Researcher: The target is phage tail assembly chaperone G from Terribacillus: MALTLKLTLTDDKGKQKEKLYTINKVKAVFLRKALEQDMRIDYTEMKLEVVDELVGFCVDVFGHQFSADEFYEGLNTDELFQTVGRIKAYCRGVQGITEANPPAADEEFEENKDTEPVGK

The starting nanobody is: QVQLQESGGGLVQAGGSLRLSCAASGTSSIILNAGWYRQAPGKEREFVATINVLGFAKYADSVKGRFTISRDNAKNTVYLQMNSLKPEDTAVYYCAVILRERTKRSYWGQGTQVTVSS

Modeller: All structures and binding outcomes here come from prediction, not measurement.

Researcher: The first candidate is S106T in CDR3, where serine lies against target Phe109 and Glu110 and hydrogen-bonds to the latter's backbone. What happens?

Modeller: Predicted affinity is about level, so the start remains the running best. The nanobody shifts and its Thr106 has no steady partner, so the contacts don't explain the tie.

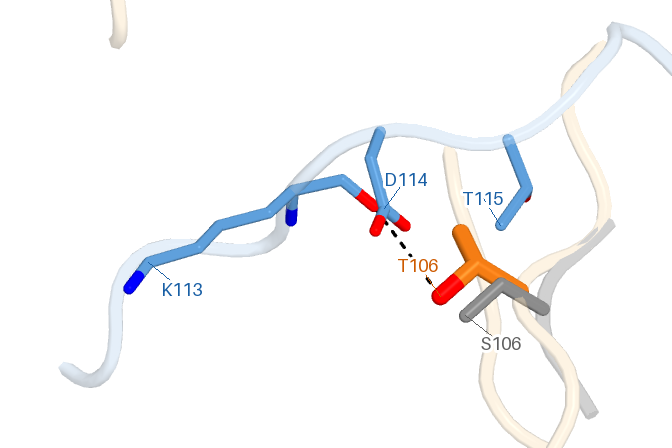
S106T near target Lys113, Asp114 and Thr115, with the old binder overlaid on the new pose, the old side chain gray, the new orange and target residues blue. Here and below, any dashes link polar atoms that lie close in one sampled model; a bond that most other predictions lack is treated as absent in the text.

Researcher: What about T50P/A57V in CDR2? The threonine grazes target Glu108 and Phe109, and the alanine grazes target Ile97 through Glu99.

Modeller: Computed binding goes down sharply, and no reliable complex emerges. Proline may disrupt the strand supporting CDR2, but its effect can't be separated from the valine's.

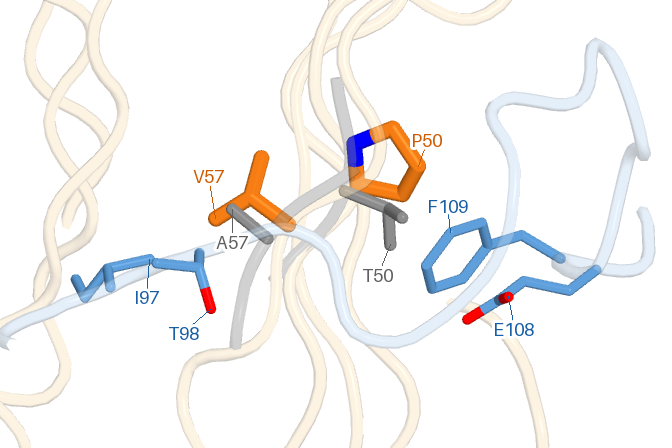
T50P/A57V overlaid on the earlier pose, near target Ile97, Thr98, Glu108 and Phe109.

Researcher: V53R/A57K changes that alanine again, along with the CDR2 valine that rests against target Tyr43, Met46 and Phe81.

Modeller: The pair is expected to hurt badly, leaving the nanobody's placement uncertain. A charged arginine plausibly suits that hydrophobic patch poorly, though the lysine may contribute.

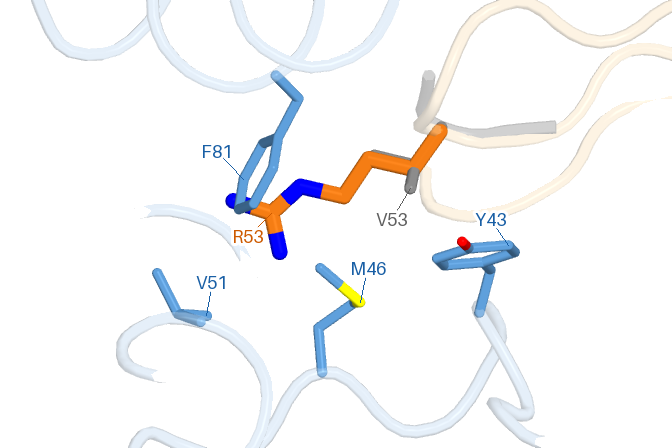
V53R overlaid on the earlier pose, near target Tyr43, Met46 and Phe81.

Researcher: And N52H/S106G? The CDR2 asparagine brushes target Tyr43, while the CDR3 serine meets target Phe109 and Glu110.

Modeller: This candidate greatly underperforms in silico, with no dependable pose. Histidine might crowd CDR2, or glycine might loosen CDR3.

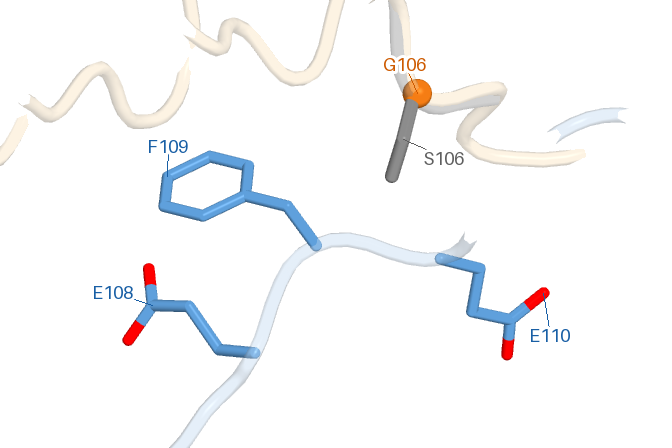
S106G overlaid on the earlier pose, near target Glu108, Phe109 and Glu110.

Researcher: F56W enlarges the CDR2 ring that contacts target Gly85, Lys88, Ala89 and Ala100.

Modeller: Predicted affinity falls. Tryptophan keeps target Gly85 and Lys88, trades the alanines for Asp38 and Arg92, and hydrogen-bonds to the Gly85 backbone. Binder Leu54 also reaches that glycine. These contacts don't explain the decline, though the larger ring may fit the helix less comfortably.

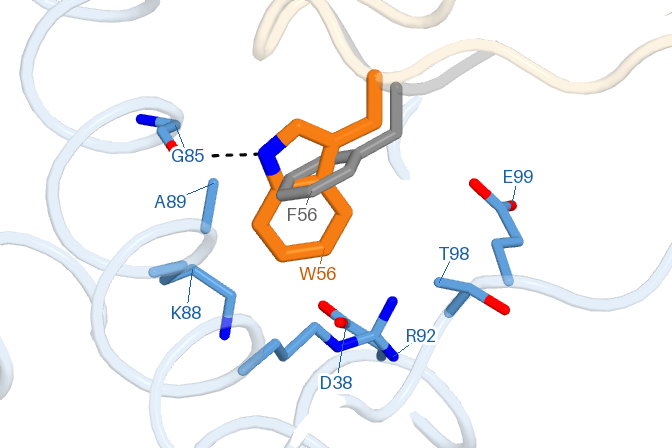
F56W with target Asp38, Gly85, Lys88 and Arg92.

Researcher: N33L replaces a CDR1 asparagine that touches target Thr44 and Phe109 and hydrogen-bonds to Glu108.

Modeller: Computed binding goes up, and N33L is carried into the running best. Leucine gives up the hydrogen bond but contacts target Thr44, Glu107 and Phe109. Elsewhere, binder Val53 loses target Tyr43, and binder Phe56 loses target Ala89. Nonpolar packing between the target's threonine and aromatic ring seems worth more than the polar bond.

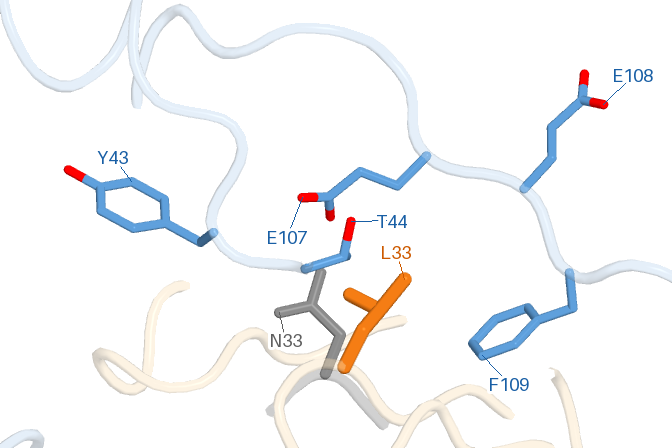
N33L with target Thr44, Glu107, Glu108 and Phe109.

Researcher: How does I98H/E101R fare in CDR3? The isoleucine also sits against target Thr44 and Phe109, while the glutamate has no consistent partner.

Modeller: It is predicted to destabilize the complex. Histidine keeps those contacts and bonds to the target's Glu108 backbone, while arginine stays unengaged. However, target Met46 loses its packing with binder Leu32 and its backbone bond with binder Arg100, which may outweigh the gain.

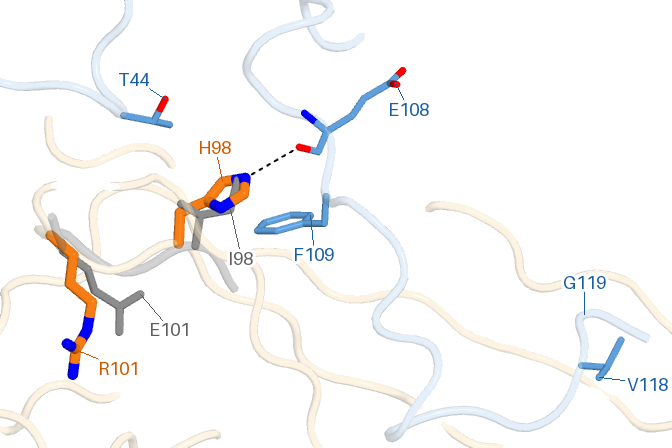
I98H/E101R with target Thr44, Glu108 and Phe109.

Researcher: L32F puts a ring in place of the CDR1 leucine touching target Thr44 and Met46.

Modeller: Predicted affinity falls steeply, and the nanobody can't be placed with confidence. The space beside this target loop may be too tight for a rigid aromatic group.

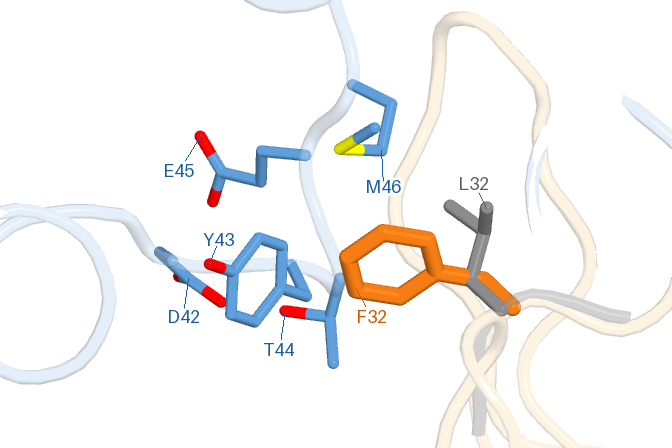
L32F overlaid on the earlier pose, beside target Asp42 through Met46.

Researcher: T50W/E101K changes the CDR2 threonine that skims target Phe109, plus the unengaged CDR3 glutamate.

Modeller: It underperforms the running best in silico. Tryptophan meets target Pro102, lysine finds no lasting partner, and the pose moves, separating binder Leu32 from target Met46. The indole's bulk could drive that movement, but neither mutation is isolated.

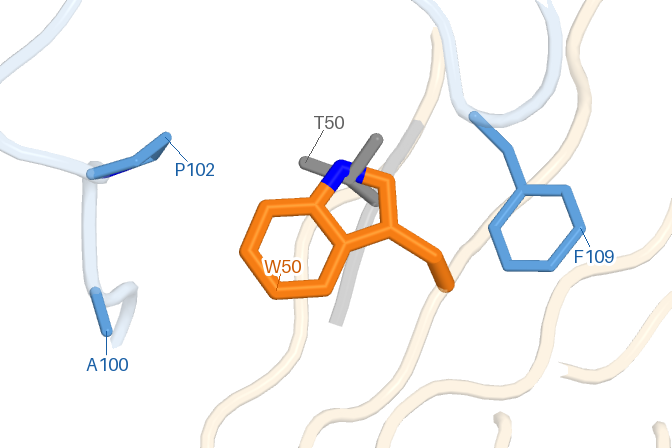
T50W with target Ala100, Pro102 and Phe109.

Researcher: What about R100L/S106T in CDR3? The arginine hydrogen-bonds to the target's Met46 backbone, and the serine still meets target Phe109 and Glu110.

Modeller: The pair is predicted to stabilize the complex, and both join N33L in the running best. Leucine nestles against target Met46. Threonine retains target Phe109 and the Glu110 backbone bond, and its own backbone bonds to target Asn112. Binder Ile30, Thr50 and Asn52 gain target Thr77, Phe109 and Glu107, respectively, while binder Trp108 loses target Phe109 and Glu110.

Leucine plausibly suits the nonpolar methionine. Still, S106T alone was neutral in a different background and pose, so the credit stays with the pair.

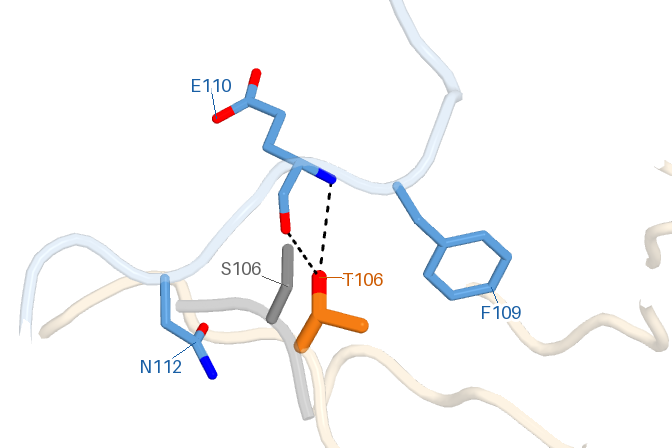
S106T with target Phe109, Glu110 and Asn112.

Researcher: V97Q/L100F alters a CDR3 valine that scarcely reaches target Phe109, and the new leucine on target Met46.

Modeller: Computed binding is essentially unchanged, so neither is kept. Glutamine remains peripheral, phenylalanine keeps the methionine contact, and binder Val53 regains target Tyr43. A ring apparently serves much as leucine does here.

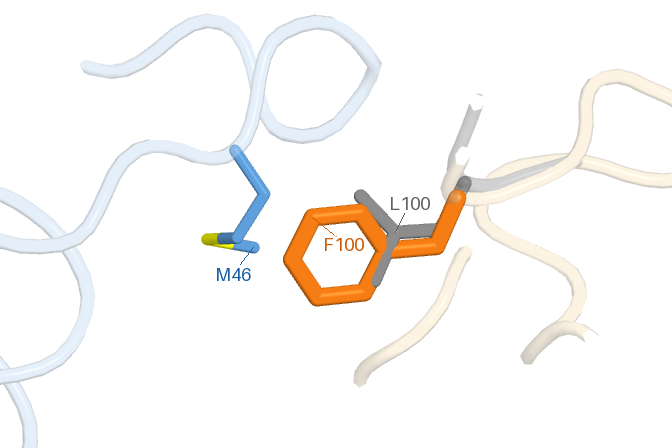
L100F with target Met46.

Researcher: L32W returns to the CDR1 leucine against target Thr44 and Met46.

Modeller: It is expected to hurt severely, and no trustworthy pose results. Together with L32F, this suggests that the site accommodates leucine but lacks room for aromatic rings.

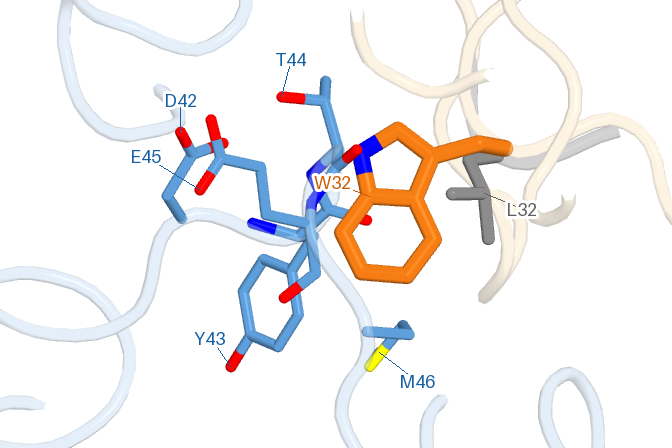
L32W overlaid on the earlier pose, beside target Asp42 through Met46.

Researcher: And V53Y/A57K in CDR2? The valine now rests on target Phe81, and the alanine has no regular contact.

Modeller: Predicted affinity falls a long way, with the binding geometry unresolved. Tyrosine may be too large, but both candidates that change binder Val53 also carry A57K, so the lysine could be responsible.

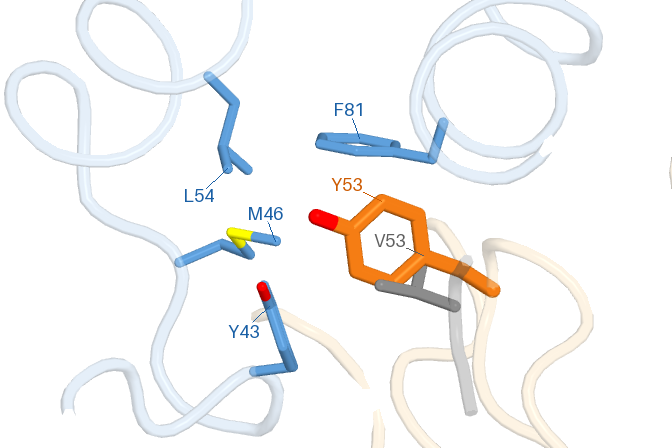
V53Y overlaid on the earlier pose, near target Tyr43, Met46, Leu54 and Phe81.

Researcher: L33F/I98T changes CDR1 and CDR3 residues that both bridge target Thr44 and Phe109. The leucine also touches target Glu107 and Glu108.

Modeller: Computed binding goes down heavily. In a shifted pose, phenylalanine keeps only target Thr44, which the new threonine hardly reaches. Binder Lys104 loses its salt bridge to target Glu45, although binder Phe56 recovers target Ala89. Losing the aliphatic bridge between the target's loops is a likely cause.

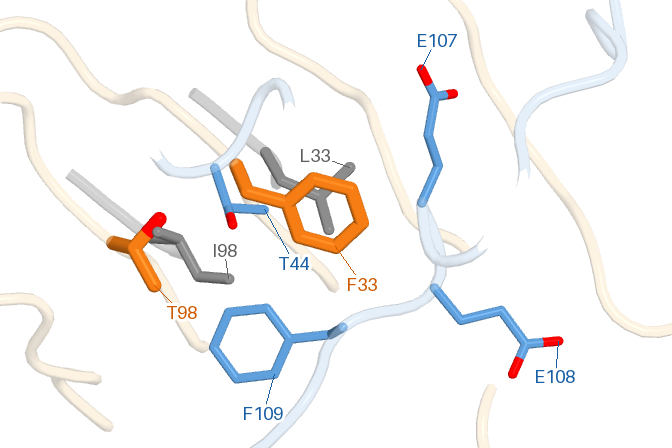
L33F/I98T with target Thr44, Glu107, Glu108 and Phe109.

Researcher: L54I/L100W replaces the CDR2 leucine among target Tyr43, Phe81, Val84 and Lys88, and the CDR3 leucine on target Met46.

Modeller: Predicted affinity holds about steady, and the running best stands. Isoleucine keeps the same partners. Tryptophan contacts target Met46, Val51 and Phe81 and bonds to the methionine's backbone, while binder Val53 regains target Tyr43. Those gains may be offset as binder Phe56 loses target Gly85 and binder Lys104 stops packing against target Glu45.

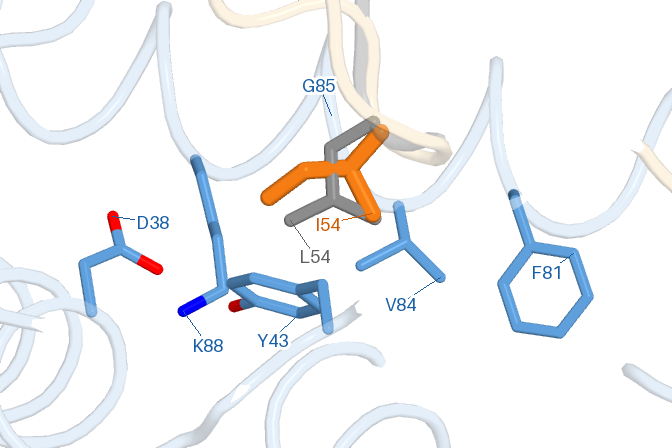
L54I with target Tyr43, Phe81, Val84 and Lys88.

Researcher: What of T50I/N52D in CDR2? The threonine lies against target Phe109, and the asparagine hydrogen-bonds to target Glu107.

Modeller: It is predicted to destabilize the complex greatly, leaving no convincing arrangement. Aspartate would replace a hydrogen-bond donor with a negative charge beside a glutamate, so repulsion is plausible. Isoleucine may add crowding.

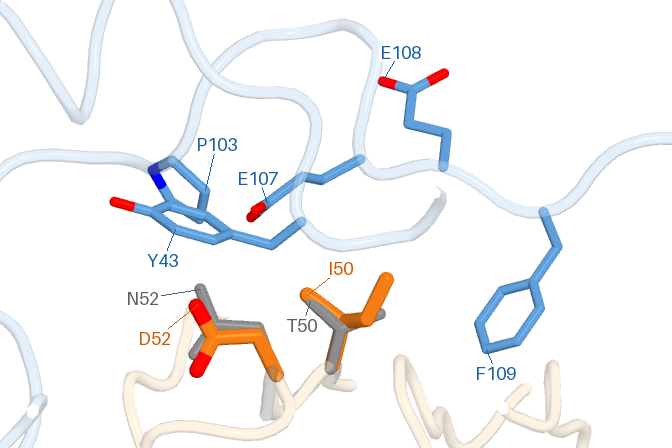
T50I/N52D overlaid on the earlier pose, near target Tyr43, Glu107 and Phe109.

Researcher: L54V/F56D changes the CDR2 leucine on target Tyr43, Phe81, Val84 and Lys88, and the phenylalanine on target Gly85 and Lys88.

Modeller: It underperforms in silico by a wide margin. The nanobody moves, and neither new residue holds a contact. Binder Asn52 loses its bond to target Glu107, and binder Lys104 parts from target Glu45. Shortening one side chain while charging the other probably dismantles a hydrophobic anchor.

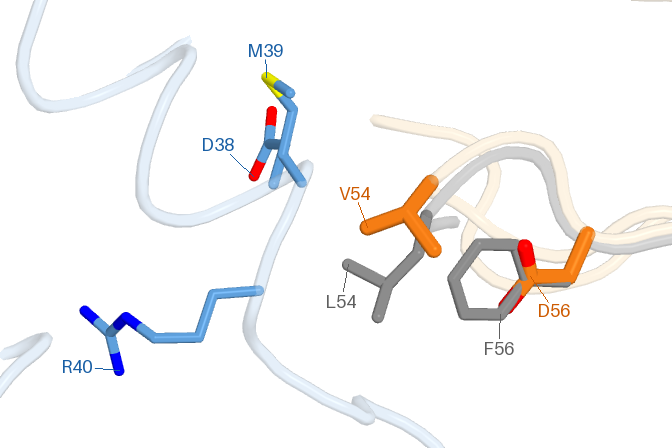
L54V/F56D near target Asp38, Met39 and Arg40, with the old binder overlaid on the new pose.

Researcher: And G35Y/R105Y? The CDR1 glycine is just within reach of target Phe109, and the CDR3 arginine brushes target Asn112 and Glu116.

Modeller: Computed binding goes down drastically, with no clear pose. Tyrosine may not fit where glycine sits, or removing arginine may cost attraction to the target's acidic tail.

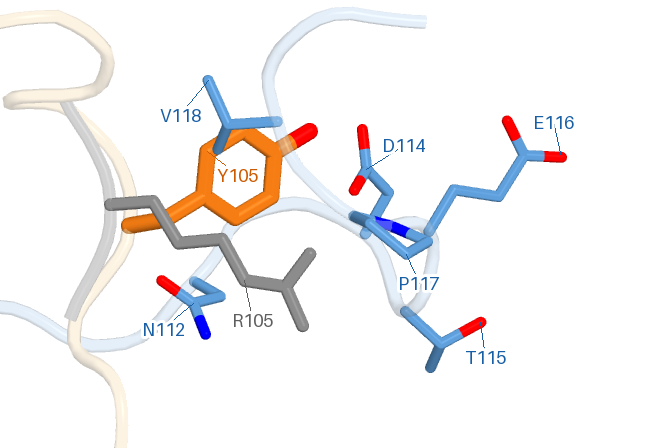
R105Y overlaid on the earlier pose, near target Asn112, Asp114 and Glu116.

Researcher: Which design is best overall?

Modeller: N33L/R100L/S106T, which far outperforms the start in silico and has a confidently predicted interface: QVQLQESGGGLVQAGGSLRLSCAASGTSSIILLAGWYRQAPGKEREFVATINVLGFAKYADSVKGRFTISRDNAKNTVYLQMNSLKPEDTAVYYCAVILLERTKRTYWGQGTQVTVSS

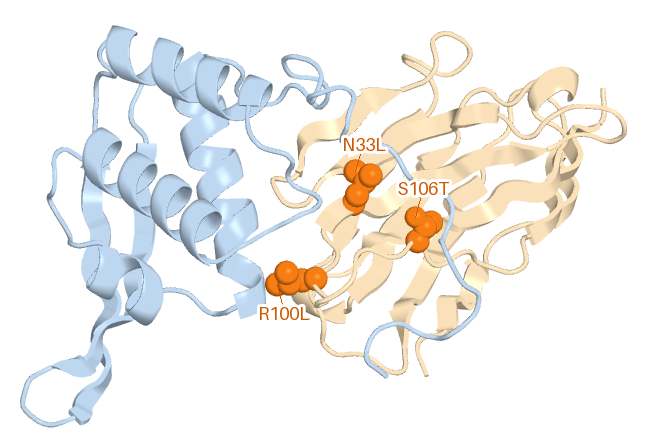
The whole final complex, with the target pale blue, the binder pale orange and the N33L/R100L/S106T side chains as orange spheres.

Researcher: What does this target want from a binder?

Modeller: The predictions favor aliphatic side chains bridging target Thr44 and Phe109, as binder Leu33 and Ile98 do. Beside target Met46, they favor leucine at binder position 32 and a hydrophobic residue at 100, where candidates carrying larger rings bring no net gain. Binder Val53, Leu54 and Phe56 supply nonpolar cover for the target helix from Phe81 to Lys88.

Around that packing, the modelled polar links run from binder Asn52 to target Glu107, binder Lys104 to target Asp42 and Glu45, and binder Thr106 to target Glu110 and Asn112.

The predictions disfavor aromatics at binder position 32 and tryptophan at 56. Less certainly, since those mutations come in pairs, they disfavor new charges in CDR2, extra bulk at 33, 35 or 50, and polar replacements at 98. Overall, they favor nonpolar side chains that fit the available space over ones that merely reach more of the target.